Student: The target is kinesin light chain from Rotaria: MKDYPKALANFEKCLSIREKALPENHPLLALTYSNIGDVHRLMGDYEKALVFHRKALTIQENGPCNPLDCALTYINLGETYREMKDYSTALTYFQKGLEIREKKLPKDHPDLAVVYHNLAKLYLSTGKYSMAMKTVQQAIEIAQEKLPSTHPHLLEYKETFEKIRKKM

The starting antibody Fv is: VH: EVQLEESGPELVRPGTSVKISCKASGYDFTYYNIGWVKQRPGHGFEWIGDILPGLGETTNNEKFRGKAILTADTSSSTAYMQLSSLTSEDSAVYFCARFSARLESYDYWGQGTSVTVSS VL: DIVLTQAAFSNPVTLGASASISCRSSKSLVSNNGKTYLYWYLQKPGQSPQLLIYQASYRFSGAPDRFSGSGSGTDFTLRISRVEAEDVGVYYCAQNLDDPYTFGGGTKLEIK

Computed backbone of the complex, before any changes:
């Protein structure tokens, strides 16, 4: 059940506790900011989503940073900008996240499929249907090899394939 | 696991047509392009084109425009290539192959179908 | 069309020795995305091609680890360490940078 106000209240309580207990720039603060940013995005509060994702990114860029954590924040920013219809900014962030994941993950890792799917949705939104189709096929291939046939991500990728097909 | 099974050898007369099948198993046929490649001694491999079964759209080598028509039937997981107006130049082994979008190349190939055009 | 040039024959090798097979492209195979669109296939006698190396240097699943690819731009090499009898066949490079997809003429590996 999608209860975004309840999720937001829980994450804000967690943030309050962690801000008092942890030093500035601690990675757990970045994680908490990222979670809050995602709830705001899902609620359609894009300005707040950007504020919190940028707070997470600032910590990650100014401290010891797991590159994969940075990649996730880039992808979340990309998705927020895509939903705001700022497609050029969205593409830049998705490419930053993809570059890191391609370097750090096996080439068939399910987390790569997530980025390919986000890119496919972006290409679909911008009328680049051939690129969208190629990119969603990359996501489906990984998901079919690594995930059960009933996995929600695989089903979502196939839905995106169908949406692209209808536009072509 | 992933398998592509092509139809058997064809001995045909000039000026006729032939249709080669490629039955896929071990994966979801709808979402992967199937390519077709011609091999003759002395000419190596020539790419004919490919088809995305879930879309029905093809990408074709201009050299084979009017010669080869690619189709697919998702309900039977089978791709087809029809060669028309056959001449001795069409005598070859024809392979189908699955295109991997991740690798951006053909990863699994059928066993090949020999077509011999003879008067 | 991008032309891939291979010598028709390798120098004959003894079992257990190393072999190298070269491929030269008429155009750089490096894309704007930094990937190199060069592939290596082996066709054993009477068989269909099998993918060995993708994107110049990555081994395809199931390819023996004695196969390695190297090169960038226009000049590429497939290296086979410790050649075995089952490595006999014709090795083709192929490219997917531009349509049409094209293959080299093939290099036959010969064992002394």
């Amino acid at each position: 059940m999608k209860d975004y106000p309840k999720a937001l209240a829980n994450f804000e309580k967690c943030l309050s506790i962690r801000e008092k207990a942890l030093p500035e720039n601690h990675p757990l603060l970045a994680l908490t900011y990222s979670n809050i940013g995602d709830v705001h995005r899902l609620m359609g509060d894009y300005e707040k989503a950007l504020v919190f994702h940028r707070k997470a990114l600032t910590i990650q860029e100014n401290g010891p940073c797991n590159p994969l954590d940075c990649a996730l924040t880039y992808i979340n920013l990309g998705e927020t900008y895509r939903e705001m219809k700022d497609y050029s900014t969205a593409l830049t962030y998705f490419q930053k996240g993809l570059e890191i994941r391609e370097k750090k993950l096996p080439k068939d890792h399910p987390d790569l499929a997530v980025v390919y799917h986000n890119l496919a949705k972006l290409y679909l939104s911008t009328g680049k249907y051939s690129m969208a189709m190629k990119t969603v096929q990359q996501a489906i291939e990984i998901a079919q090899e690594k995930l059960p046939s009933t996995h929600p991500h695989l089903l979502e990728y196939k839905e995106t394939f169908e949406k692209i097909r209808k536009k072509m | 696991e992933v398998q592509l099974e092509e139809s058997g050898p064809e001995l045909v007369r000039p000026g006729t047509s032939v249709k080669i099948s490629c039955k896929a198993s071990g994966y979801d046929f709808t979402y992967y392009n199937i390519g077709w490649v011609k091999q003759r001694p002395g000419h190596g491999f020539e790419w004919i084109g490919d088809i995305l079964p879930g879309l029905g759209e093809t990408t074709n080598n201009e050299k084979f425009r009017g010669k080869a028509i690619l189709t697919a039937d998702t309900s039977s997981s089978t791709a087809y290539m029809q060669l028309s107006s056959l001449t001795s130049e069409d005598s070859a082994v024809y392979f189908c192959a699955r295109f991997s979008a991740r690798l951006e190349s053909y990863d699994y190939w059928g066993q090949g179908t020999s077509v011999t055009v003879s008067s | 069309d991008i032309v891939l040039t291979q010598a028709a024959f390798s120098n004959p090798v003894t079992l257990g020795a190393s072999a190298s097979i070269s491929c030269r492209s008429s155009k750089s195979l490096v894309s704007n995305n930094g990937k190199t669109y060069l592939y290596w296939y082996l066709q054993k006698p009477g068989q269909s091609p099998q993918l060995l190396i993708y994107q110049a240097s990555y081994r395809f699943s199931g390819a023996p680890d004695r196969f390695s690819g190297s090169g960038s731009g226009t000049d590429f090499t497939l290296r086979i360490s410790r050649v075995e009898a089952e490595d006999v066949g014709v090795y083709y490079c192929a490219q997917n940078l531009d349509d049409p997809y094209t293959f080299g003429g093939g290099t036959k590996l010969e064992i002394k």

Tutor: All structures and binding effects here are computed, and only experiments could confirm them.

Student: Numbering each chain sequentially, what happens with heavy-chain D28E and light-chain F60Y in the antibody?

Tutor: Predicted binding is much weaker. Heavy-chain D28 starts with a salt bridge to target K158, while light-chain F60 has no stable contact. The mutant cannot be placed reliably on the target, so the loss from these conservative replacements is unexplained.

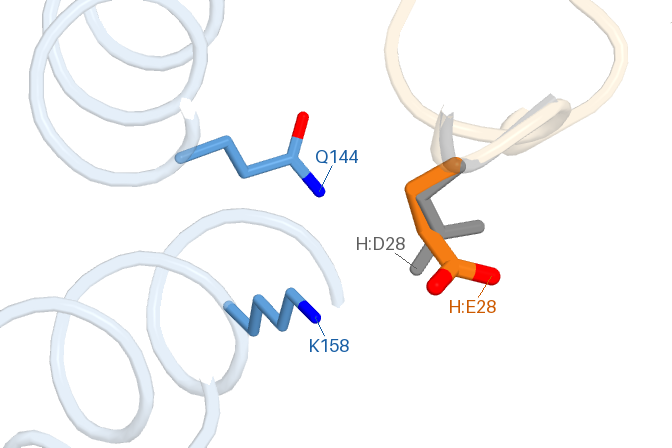
Heavy-chain D28E overlaid on the parent pose near target Q144 and K158, with the old side chain gray, the new orange and target residues blue. The close-ups each come from a single predicted structure, whose polar contacts are dashed; some don't hold up in repeat predictions, and the text doesn't count them.

Student: Back on the starting sequence, what about heavy-chain D28E and L55T with light-chain Y37L?

Tutor: Predicted binding is stronger, and this becomes the parent sequence. In CDR-H1, E28 keeps the bridge to target K158 and adds a hydrogen bond to Q144, plausibly through its longer reach. In CDR-H2, the smaller T55 still touches target R165 but loses M168. Light-chain position 37 makes no lasting contact, and heavy-chain R102 loses its bridge to target E141. No replacement can be credited alone.

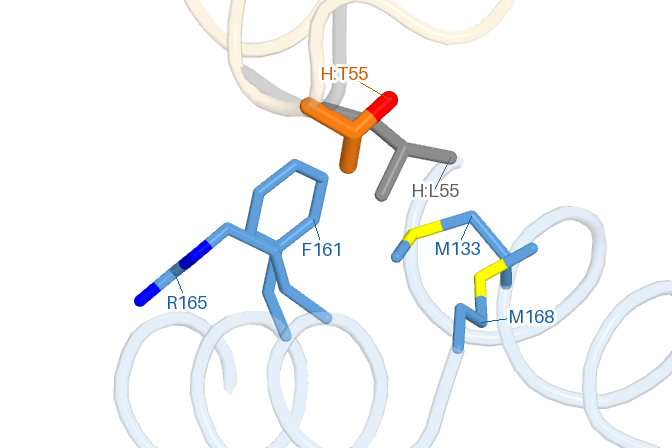
Heavy-chain L55T beside target M133, F161, R165 and M168.

Student: How do heavy-chain L52F, G54D and S100Q fare?

Tutor: They give much weaker predicted binding. In the parent sequence, L52 rests against target M133, Q137 and F161, G54 grazes F161 and R165, and S100 hydrogen-bonds to E141. All three replacements add bulk, so crowding is possible, but there is no trustworthy pose to check.

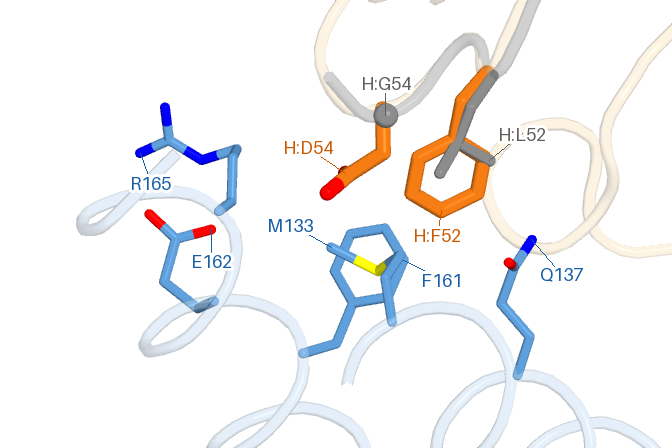
Heavy-chain L52F and G54D overlaid on the parent pose near target M133, Q137, F161 and R165.

Student: And heavy-chain T30I with G54A?

Tutor: This mutant has stronger predicted binding, so both are carried forward. Alanine packs against target F161 and R165, which glycine only brushes, while position 30 grazes F161 either way. Heavy-chain T55 regains target M168, though L52 loses Q137 and F161. The added methyl may fill a small gap, but its effect is not isolated.

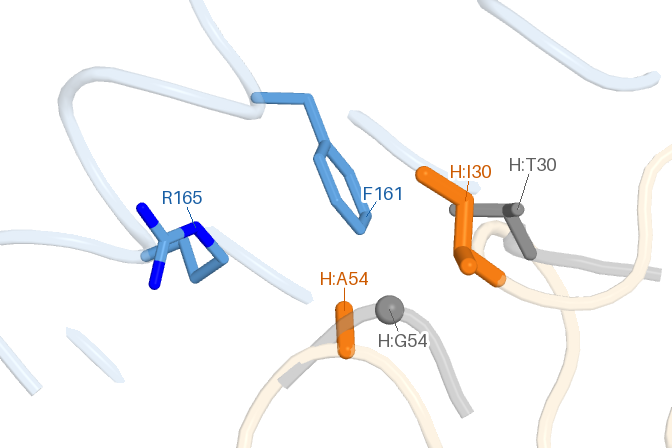
Heavy-chain G54A and T30I beside target F161 and R165.

Student: What do light-chain N32S, D98E and D99N do?

Tutor: Predicted binding is essentially unchanged, and the parent sequence stays. These CDR-L1 and CDR-L3 positions make no consistent target contact before or after, which may be why even removing a charge matters little.

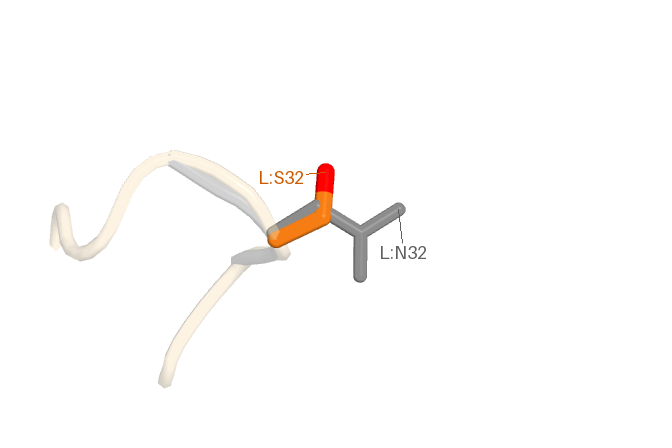
Light-chain N32S, with no target residue near enough to draw.

Student: What about light-chain V30L and F60Y?

Tutor: Predicted binding stays about the same, so neither is adopted. Both preserve the side chain's character at positions that do not engage the target. Heavy-chain T55 loses target M168 without evident cost.

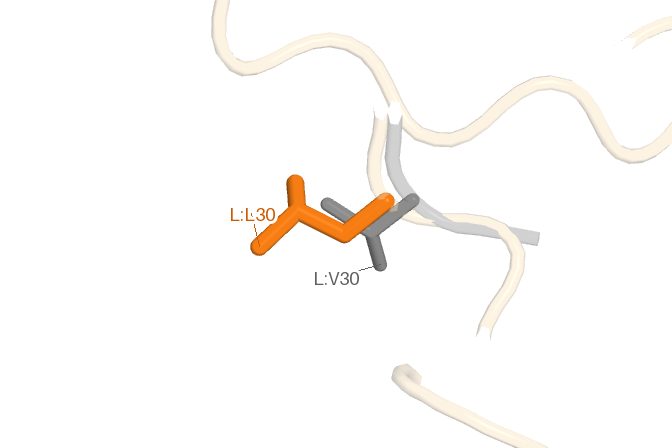
Light-chain V30L, with no target residue in drawing range.

Student: Suppose light-chain V30L and F60Y come with Y101F?

Tutor: Again predicted binding is comparable, and the parent sequence stands. Y101F removes a hydroxyl in CDR-L3, but none of these residues, old or new, holds a contact with the target.

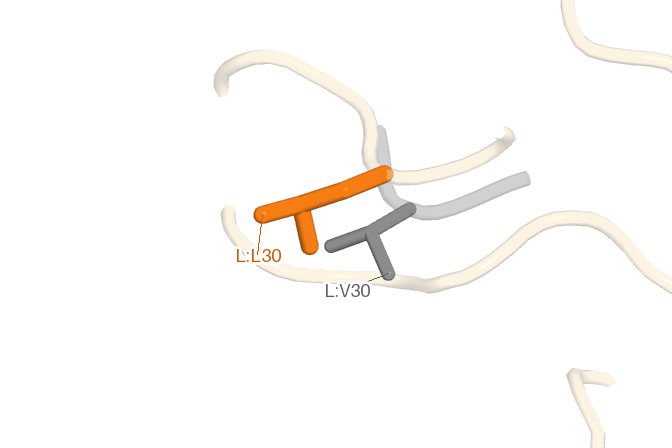
Light-chain V30L in this mutant, with no target residue close enough to show.

Student: What comes of heavy-chain I30V and A54M with light-chain K35N?

Tutor: Predicted binding is weaker. Light-chain K35 forms a salt bridge with target E102, whereas the neutral asparagine only skims K107. Heavy-chain positions 30 and 54 keep their partners, T55 loses target M168, and light-chain Q55 gains a hydrogen bond to target K107. The missing charge pair is a plausible cause, though methionine could also be too bulky.

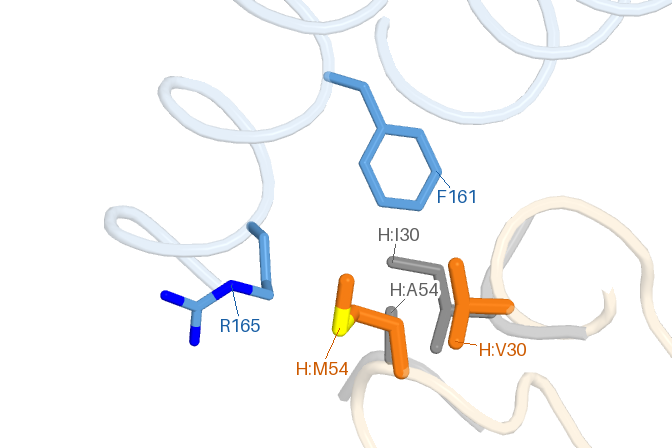
Heavy-chain A54M and I30V beside target F161 and R165.

Student: And heavy-chain L103M with light-chain V30L and Y101F?

Tutor: Predicted binding comes out stronger, and all three join the parent sequence. The contacts do not explain it: none of these positions steadily touches the target, and heavy-chain T55 loses target M168. The two light-chain replacements make little difference when combined with F60Y instead, which hints that L103M, in CDR-H3, matters but does not isolate it.

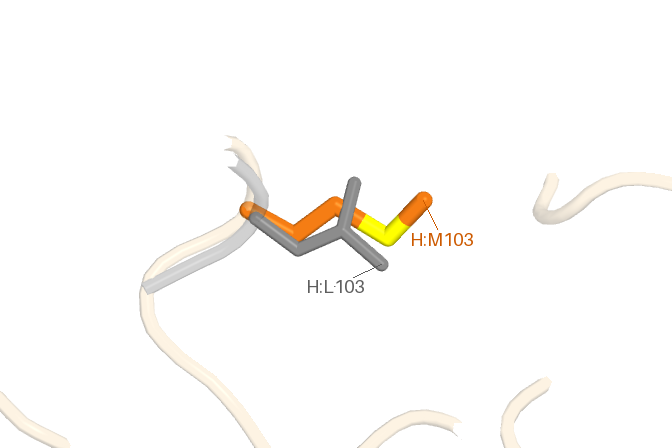
Heavy-chain L103M, with no target residue near enough to draw.

Student: How about heavy-chain S100I and A101G?

Tutor: The pair makes predicted binding weaker. In CDR-H3, S100 hydrogen-bonds to target E141, and isoleucine has no hydroxyl to do so. Glycine keeps the backbone bond to E141 but lacks the methyl that A101 sets against target Q137 and Q138. Heavy-chain R102 also loses packing with target D108 and E141, as does A54 with R165. Either replacement could be loosening the fit.

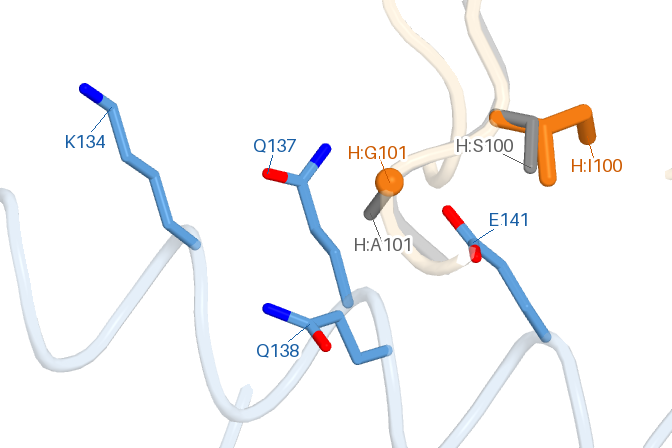
Heavy-chain A101G and S100I beside target K134, Q137, Q138 and E141.

Student: What happens with light-chain K35F, Y54F and Y58P?

Tutor: This mutant shows weaker predicted binding. F35 lies against target E102 but cannot form lysine's salt bridge. Framework residue F54 meets target K107 more fully than tyrosine does, and P58 retains contact with K107. Heavy-chain R102 recovers its bridge to target E141. The lost E102 bridge may outweigh these gains, although proline could also strain CDR-L2.

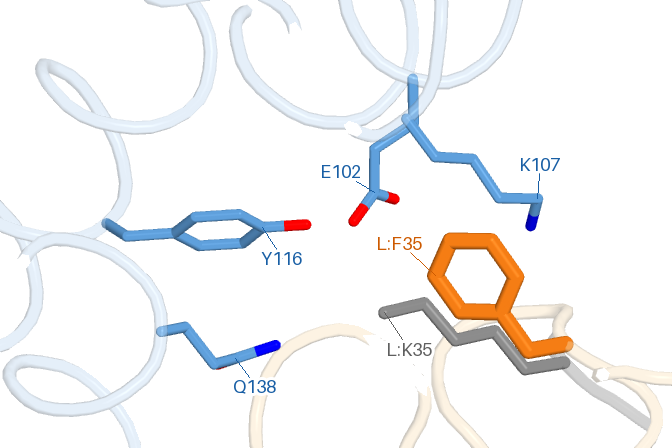
Light-chain K35F beside target E102, K107, Y116 and Q138.

Student: And heavy-chain Y31R and R102G with light-chain K35V?

Tutor: Predicted binding is far weaker. In the parent sequence, Y31 lies against target I140, K158 and F161. R102 spans target D108, E141 and I142 and pairs its charge with E145, while K35 pairs with E102. Removing the ring and both charge partners probably strips away several anchors, but the mutant's placement is too uncertain to reveal new contacts.

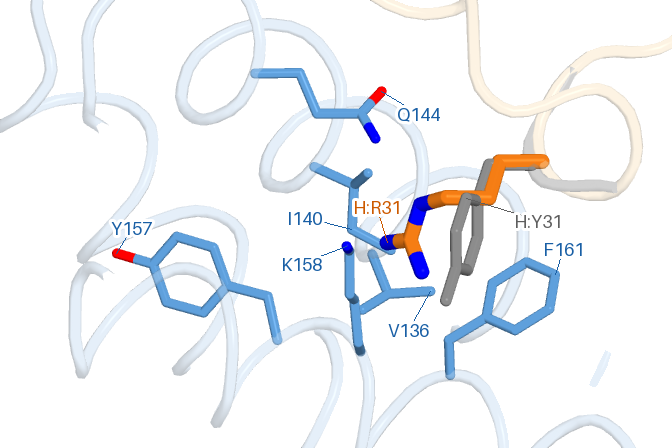
Heavy-chain Y31R overlaid on the parent pose near target I140, Q144, K158 and F161.

Student: What do heavy-chain Y31S and T55V do?

Tutor: They leave predicted binding much weaker. Serine preserves the backbone hydrogen bond to target Q137 but loses the ring's packing against I140, K158 and F161. V55 keeps target R165 and adds M168. That makes the loss of tyrosine's broad nonpolar surface the likelier cause.

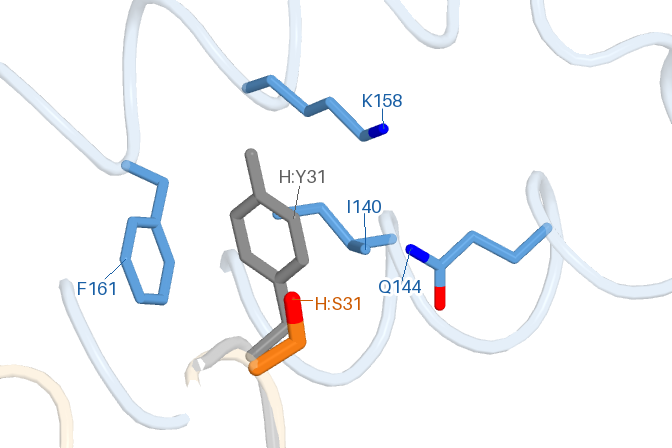
Heavy-chain Y31S beside target I140, Q144, K158 and F161.

Student: Suppose heavy-chain L52I and S100K come with light-chain Y54F?

Tutor: The prediction is weaker binding. K100 trades serine's hydrogen bond to target E141 for packing there and a salt bridge to E145. I52 only brushes target M133, where leucine sits snugly, and heavy-chain R102 loses packing with E141. Several changes look helpful: light-chain F54 meets target K107, heavy-chain T55 and E104 reach target M168 and K134 respectively, and heavy-chain D107 no longer sits near the like charge of E141. The lost contacts may simply matter more than the new ones.

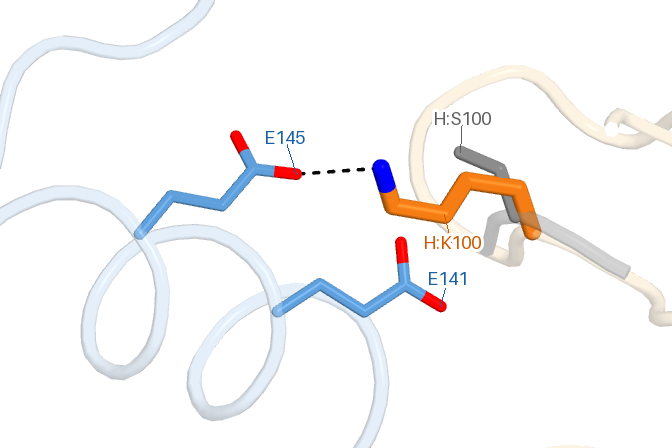
Heavy-chain S100K beside target E141 and E145.

Student: How do heavy-chain Y32Q and R102Y fare?

Tutor: Predicted binding becomes far weaker. Q32 still touches target E141 but loses tyrosine's hydrogen bond to Q144. Y102 covers target D108, E141 and I142 as arginine does, yet lacks the E145 salt bridge and the backbone bond to E141. Heavy-chain A54 also loses target R165. Packing alone seems insufficient on this acidic patch.

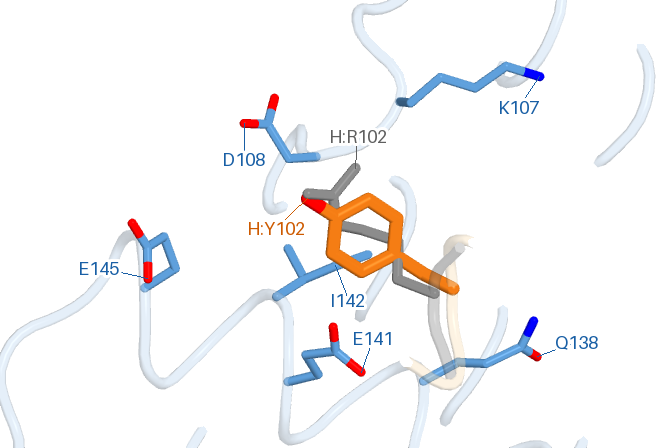
Heavy-chain R102Y beside target D108, E141, I142 and E145.

Student: What about heavy-chain Y31E and Y32R?

Tutor: Much weaker binding is predicted. E31 keeps target Q137 and F161, loses I140, and gains a hydrogen bond to Q144 and a bridge to K158. However, heavy-chain E28 loses those same two interactions, so they merely change hands. R32 gains a bridge to target E141 but gives up Q144, and heavy-chain T55 shifts from target R165 to M168. Complementary charges apparently cannot make up for the two rings.

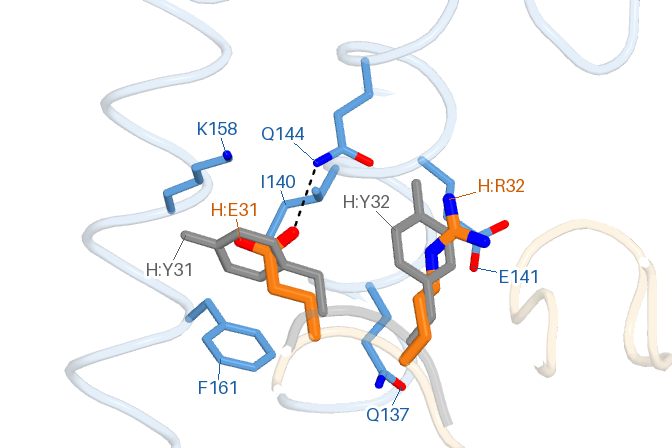
Heavy-chain Y31E and Y32R beside target Q137, I140, E141, Q144, K158 and F161.

Student: And heavy-chain Y32N, A54D and E57Y?

Tutor: Here predicted binding is far weaker. The short N32 loses tyrosine's packing with target E141 and its bond to Q144. D54 forms a bridge to target R165 but approaches the like charge of E162, and Y57 loses a marginal contact with M168. Heavy-chain R102 also loses packing with target E141, and light-chain K35 its E102 bridge. Both lost contacts and repulsion may contribute.

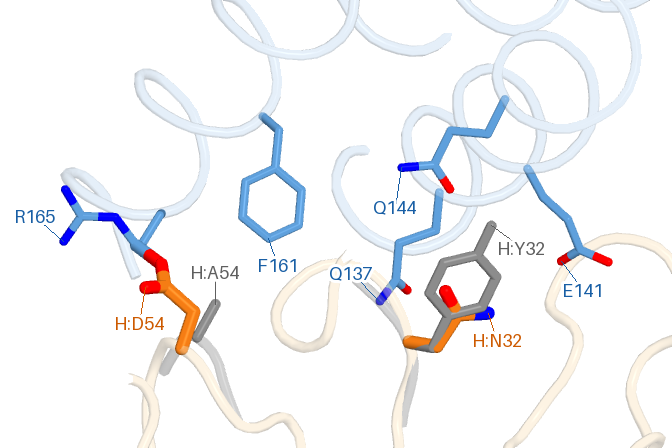
Heavy-chain A54D and Y32N beside target Q137, E141, Q144, F161 and R165.

Student: Which design is best overall?

Tutor: The one carrying heavy-chain D28E, T30I, G54A, L55T and L103M with light-chain V30L, Y37L and Y101F. Its predicted binding is much stronger than the starting antibody's, and its interface is modelled with confidence. Its sequence is: VH: EVQLEESGPELVRPGTSVKISCKASGYEFIYYNIGWVKQRPGHGFEWIGDILPATGETTNNEKFRGKAILTADTSSSTAYMQLSSLTSEDSAVYFCARFSARMESYDYWGQGTSVTVSS VL: DIVLTQAAFSNPVTLGASASISCRSSKSLLSNNGKTLLYWYLQKPGQSPQLLIYQASYRFSGAPDRFSGSGSGTDFTLRISRVEAEDVGVYYCAQNLDDPFTFGGGTKLEIK

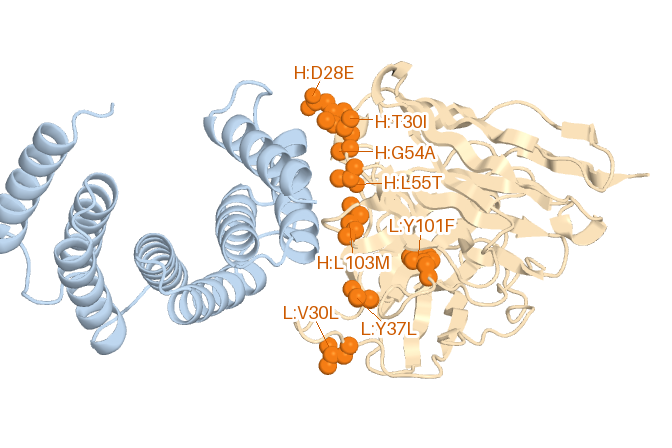
The final complex, with the target pale blue, the antibody pale orange and side chains that differ from the start as orange spheres.

Student: What does this target want from a binder?

Tutor: The predictions favor tyrosines at heavy-chain 31 and 32, one covering target I140, K158 and F161, the other meeting E141 and Q144. They favor complementary charges at specific places: heavy-chain R102 with target E145, heavy-chain E28 with K158, and light-chain K35 with E102.

Small side chains suit the close approaches, with heavy-chain S100 bonding to target E141, A101 against Q137 and Q138, and A54 against F161 and R165. Heavy-chain N33, L52 and T55 add contacts with target Q137, M133 and R165 respectively, and light-chain Y58 rests on K107.

Most replacements come in groups whose effects cannot be separated, but the predictions argue against trading the two heavy-chain tyrosines for smaller or charged residues, neutralizing heavy-chain R102 or light-chain K35, enlarging heavy-chain S100, or putting an acid at heavy-chain 54 beside target E162.